An arginine on a loop just past the end of a helix marks this site on the target, a bacterial IstB-like ATP-binding domain-containing protein. Together with other arginines, it borders a short uncharged stretch of the helix.

Target sequence: MHDCCTCEDSHFVRLVRRRDQDGFGRVHPCPACAGSPALAESPERVAVRMRIPAKFRESRIATWQPDNGRPRLAAQTYVVRWPPEKPLLLLSGNKGVGKTHLACGILHEVFERHGQRGQFWPVVDLLDRYRATFDEDRATETVESVDAQLRQCAVLVLDDLGTHKSSEWAEERLFRLIDERYRDLRPLVVTTNAGLLELPDRIKSRMSDGSCSTLVNVSGPDRRTPADS

Starting minibinder, 87 residues: MKEYKREMIEELEEIIEEVEEDLREDPGSEYLKDALELAKVALKIIQEAAENDNMTKEEAEEIMEEFKEINGEIYEKYEEELRRRRR

That arginine is the target's Arg81, and the uncharged stretch comprises Leu73, Gln76, Thr77 and Val80. The binder covers the stretch with hydrophobic side chains from helices 2 and 3, while its glutamates pair with the target's Arg70, Arg72, Arg81 and Arg113. All structures and effects on binding here come from a prediction model, and none is measured. Each step makes one or two swaps in the incumbent, the best binder so far.

## Step 1: E48K

The binder's Glu48, on helix 2, forms a salt bridge with the target's Arg72. With lysine there, the design scores far below the start. Lys48 pairs with the target's Asp67 instead, and the binder shifts, losing some packing along helix 2. A positive charge is probably unwelcome beside Arg72.

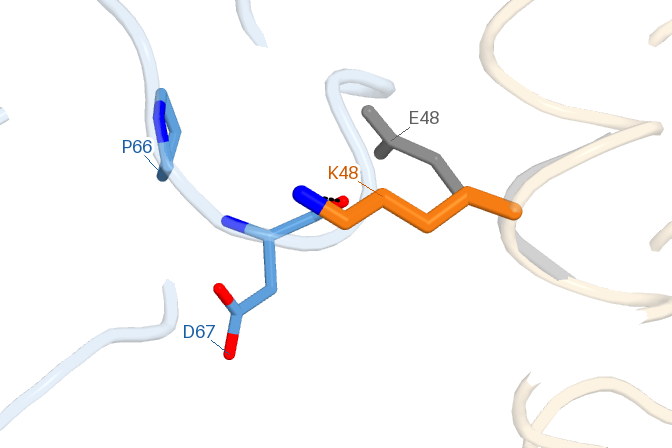
E48K near target Pro66 and Asp67, with the old binder laid onto the new pose; the old side chain is gray, the new one orange and target residues blue. Dashes in these pictures mark polar contacts in a single prediction; only those that persist from model to model count as bonds in the text.

## Step 2: I70E

Ile70, on the binder's helix 3, rests against the target's Thr77. The glutamate variant is expected to be a much weaker binder. Glu70 still touches Thr77 and adds a salt bridge to the target's Arg81, but that presumably cannot repay the cost of partly burying a charge.

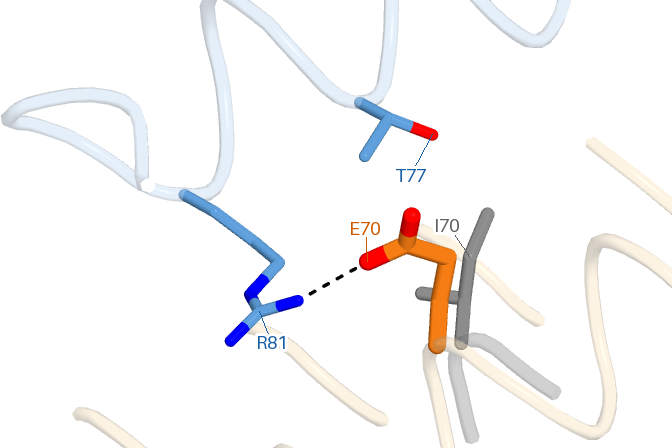
I70E with target Thr77 and Arg81.

## Step 3: E37D and E58R

The binder's Glu37, on helix 2, touches the target's Val80 and pairs with Arg113, while its Glu58, on helix 3, has no lasting partner. By the model, the double swap is far less likely to bind. Asp37 keeps the salt bridge but leaves Val80, and the binder moves, separating its Ile45 and Glu48 from the target's Arg72. The shorter acid may pull helix 2 out of place, though Arg58 could contribute through its charge despite making no steady contact.

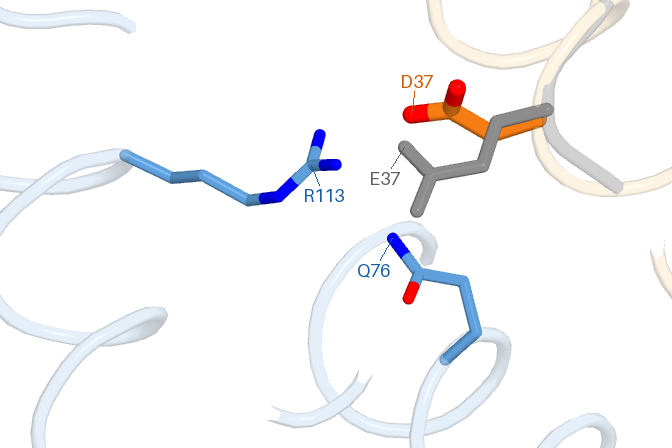
E37D with target Gln76 and Arg113, the old binder laid onto the new pose.

## Step 4: E30L

Glu30, on the binder's helix 2, lies against the target's Phe24. Leucine scores about level with the incumbent and is not kept. In a shifted pose, Leu30 meets the target's Arg19 and Asp20, apparently trading one peripheral contact for others of similar worth.

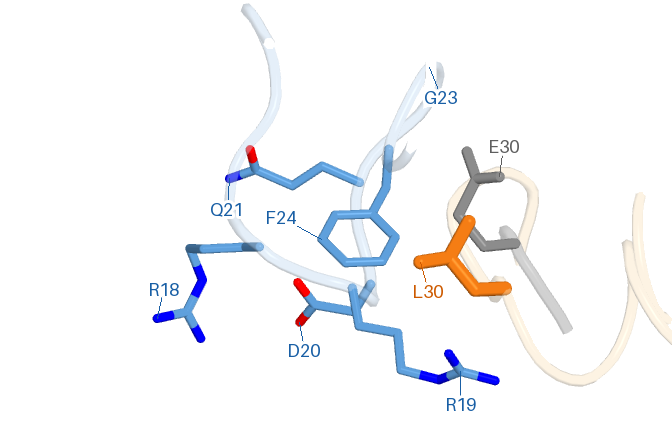
E30L among target residues including Arg19, Asp20 and Phe24.

## Step 5: Y31N

The binder's Tyr31, also on helix 2, only grazes the target's Arg19. The asparagine variant is superior by the score and becomes the incumbent. Asn31 hydrogen-bonds to the target's Arg81, and as the binder resettles, its Asp34 replaces its Glu73 as that arginine's salt-bridge partner. The binder's Ile70 also reaches the target's Leu73. Removing the bulky ring may be what permits this seating.

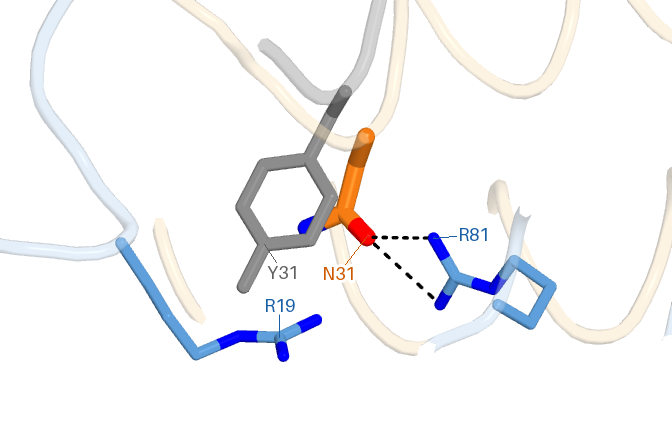
Y31N with target Arg19 and Arg81.

## Step 6: L38Q and E59P

Leu38, on the binder's helix 2, nestles among the target's Gln76, Thr77 and Val80, whereas Glu59, on helix 3, makes no steady contact. The variant scores far below the incumbent, and the model cannot place it reliably on the target. A polar group in the hydrophobic center could be responsible, as could a proline disrupting helix 3.

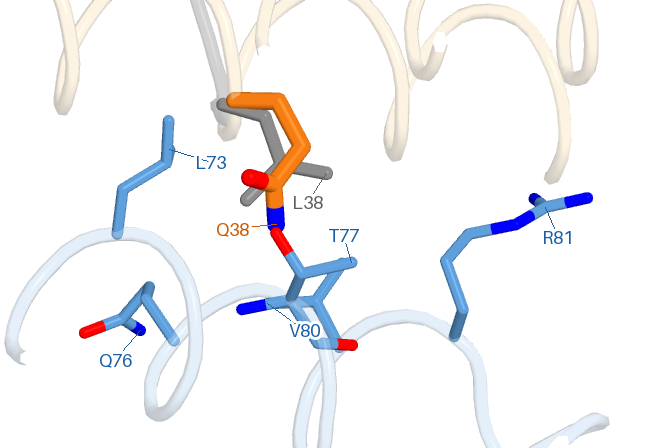
L38Q laid onto the earlier pose, with target Leu73, Gln76, Thr77, Val80 and Arg81.

## Step 7: K33Y and D34P

On the binder's helix 2, Lys33 has no regular partner, while Asp34 touches the target's Val80 and pairs with Arg81. This design is expected to be a weaker binder. Tyr33 finds the target's Arg19 and Asp20, and Pro34 keeps only Val80. Arg81 loses its hydrogen bond to the binder's Asn31 and returns to Glu73. Proline, which removes the acid and strains helices, is the likelier cause, but neither swap is tested alone.

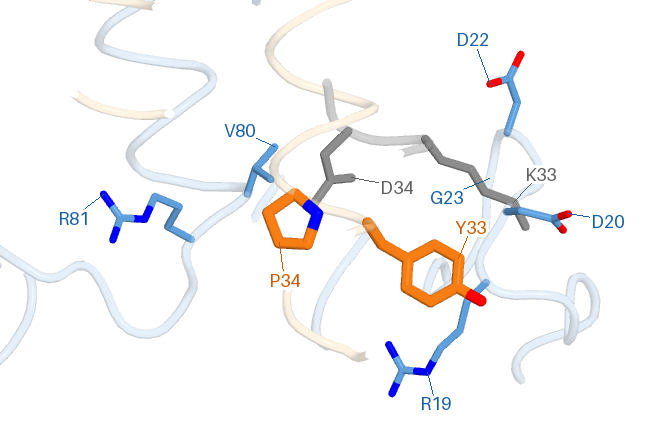
K33Y and D34P with target residues including Arg19, Asp20, Val80 and Arg81.

## Step 8: N54S and E66D

Asn54, in a binder loop, brushes the target's Pro66, Asp67 and Arg223. The binder's Glu66, on helix 3, pairs with the target's Arg70 and touches Leu73. Together the swaps score above the incumbent, and both are carried forward. Asp66 holds the salt bridge without touching Leu73, and Ser54 only skims Asp67. These contacts do not explain the gain, and neither swap can be credited alone.

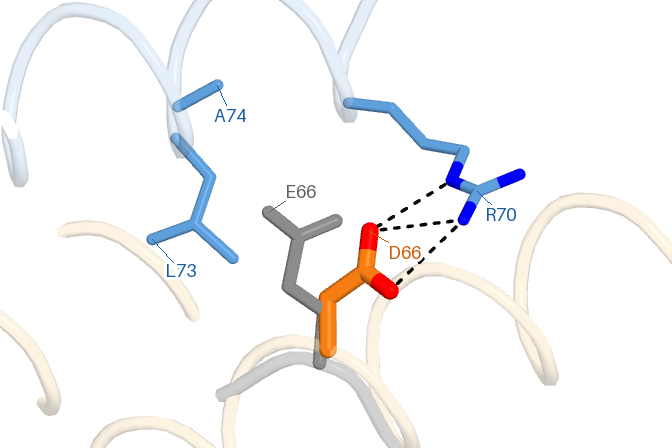
E66D with target Arg70, Leu73 and Ala74.

## Step 9: I45Y

The binder's Ile45, on helix 2, fits against the target's Gly69, Arg72 and Leu73. Tyrosine makes the design less likely to bind, by the model. Tyr45 retains Arg72 and Leu73 and adds a hydrogen bond to the arginine, but loses Gly69. A compact side chain probably fits the surface beside that glycine better than a long ring.

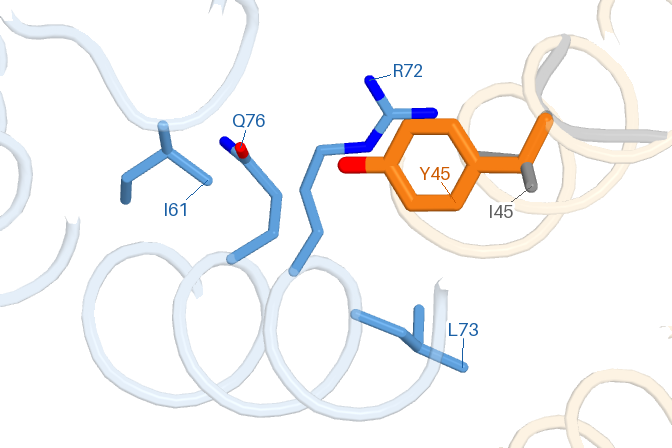
I45Y with target Ile61, Arg72, Leu73 and Gln76, the old binder laid onto the new pose.

## Step 10: I70L

The binder's Ile70 now touches both Leu73 and Thr77 of the target. Leucine scores about the same, so the incumbent stays. Leu70 keeps only Thr77, while the binder's Leu38 gains contact with the target's Arg81. Set beside I70E, this suggests that hydrophobic character matters more here than exact shape.

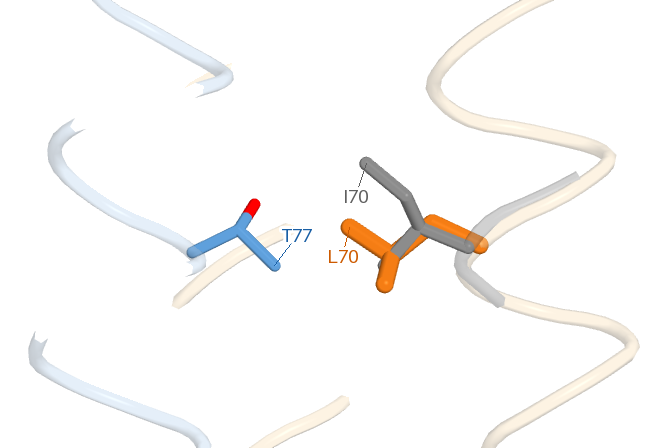
I70L with target Thr77, the old binder laid onto the new pose.

## Step 11: L38W and E48K

These swaps replace the binder's Leu38, seated on the target's Gln76, Thr77 and Val80, and its Glu48, paired with the target's Arg72. The result is far inferior by the score, with no dependable placement on the target. Tryptophan may be too large, but E48K was already very costly alone, so the ring's own effect is unknown.

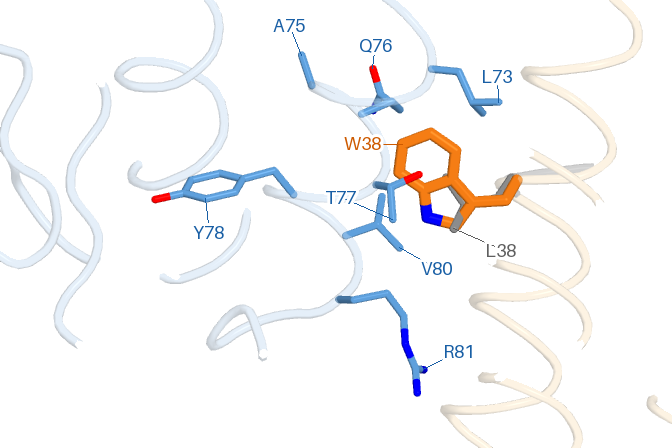
L38W laid onto the earlier pose, with target residues including Gln76, Thr77 and Val80.

## Step 12: L38Q and E48D

The same binder positions change again: Leu38, over the uncharged stretch, becomes glutamine, and Glu48, opposite the target's Arg72, becomes a shorter acid. The design is expected to be a far weaker binder, and the model settles on no clear arrangement. Every variant lacking Leu38 has fared this way, which points to the leucine, although each carries a second swap.

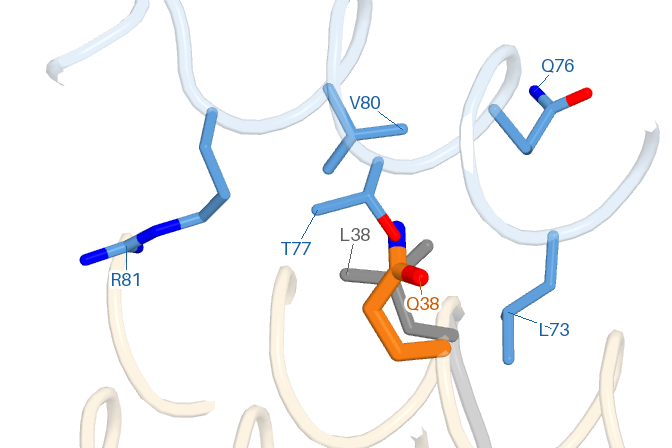
L38Q laid onto the earlier pose, beside target Leu73, Gln76, Thr77, Val80 and Arg81.

## Step 13: I70S and I74L

On the binder's helix 3, Ile70 covers the target's Leu73 and Thr77, and Ile74 leans on the target's Arg81. The pair of swaps scores far below the incumbent. Ser70 hardly reaches Thr77, Leu74 hardly reaches Arg81, and the shifted binder loses Asp34's hold on that arginine. Lost hydrophobic bulk at position 70 would fit the earlier steps, though I74L may share the blame.

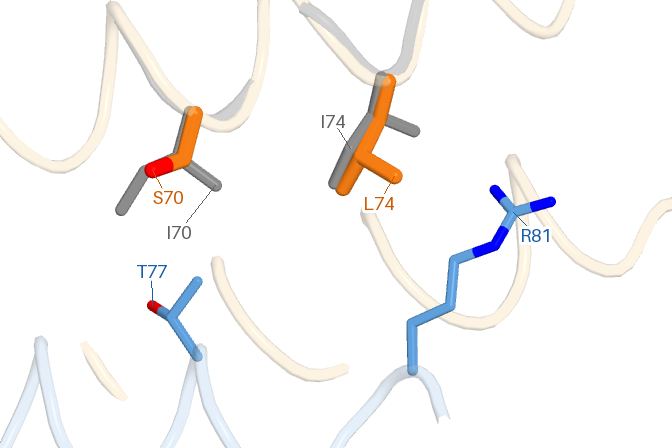
I70S and I74L with target Thr77 and Arg81, the old binder laid onto the new pose.

## Step 14: N31Q

The binder's Asn31 hydrogen-bonds to the target's Arg81. With glutamine, the design is about as likely to bind, by the model, and asparagine stays. Gln31 makes only glancing contact with Arg81, so the gain in step 5 probably owes more to removing tyrosine than to the hydrogen bond.

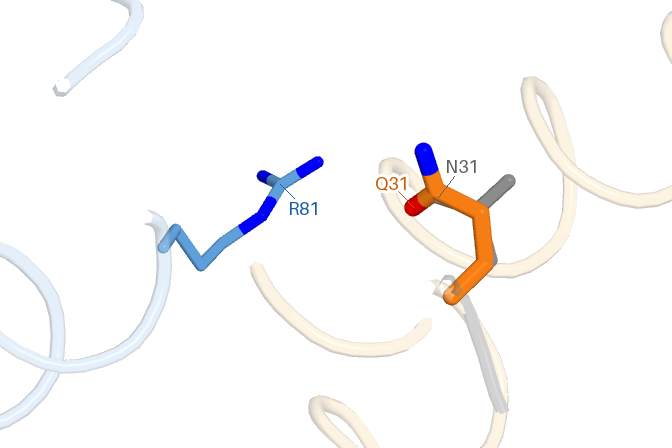
N31Q with target Arg81, the old binder laid onto the new pose.

## Step 15: E48N

The binder's Glu48, salt-bridged to the target's Arg72, becomes a neutral amide. The variant scores on a par with the incumbent and is not adopted. The pose shifts, and Asn48 lies against the target's Pro66. The salt bridge thus seems dispensable, and the penalty for E48K more likely comes from introducing lysine's positive charge.

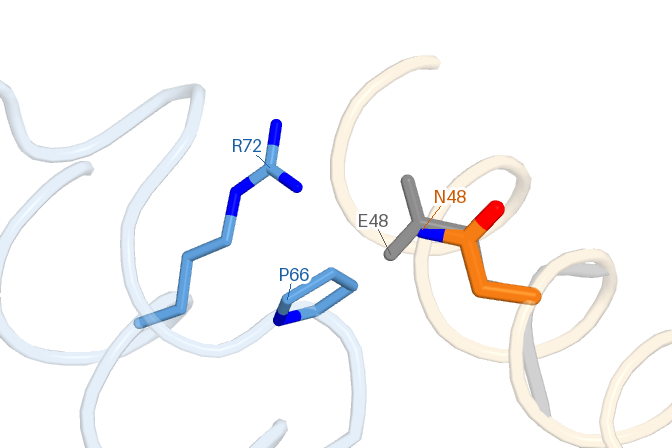
E48N with target Pro66 and Arg72, the old binder laid onto the new pose.

## The final design

The best design is the incumbent from step 8, carrying Y31N, N54S and E66D. It scores above the start, and its interface is predicted with confidence.

Final sequence: MKEYKREMIEELEEIIEEVEEDLREDPGSENLKDALELAKVALKIIQEAAENDSMTKEEAEEIMEDFKEINGEIYEKYEEELRRRRR

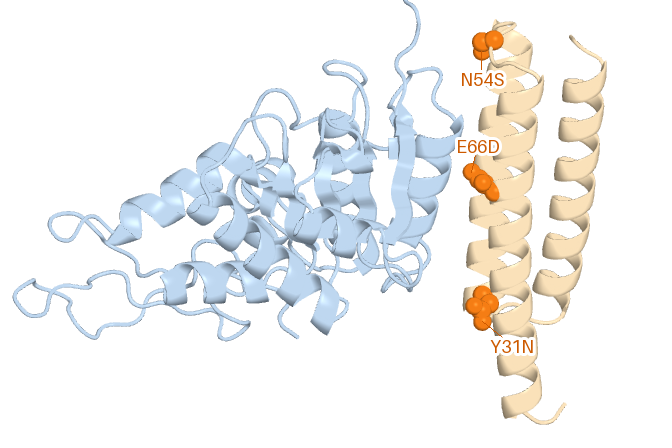
The final complex, with the target pale blue, the binder pale orange and side chains that differ from the start as orange spheres.

The predictions favor a center of medium-sized aliphatic side chains. The binder's Leu38, Val41, Ile45, Ile63 and Ile70 cover the target helix from Gly69 to Val80, and leucine also serves at position 70. Around them, binder acids meet target arginines: Asp34 with Arg81, Glu37 with Arg113, and Glu62 and Asp66 with Arg70. The binder's Ile74 also rests on Arg81, and its Lys77 pairs with the target's Glu85. Binder position 31 does better with an amide than with tyrosine, and position 48 accepts glutamate or asparagine.

The model disfavors lysine at binder position 48, tyrosine at 45 and glutamate at 70, even though each makes a new polar contact. On the weaker evidence of paired swaps, it also disfavors replacing Leu38, shortening Glu37, shrinking Ile70 to serine and putting proline in either interface helix.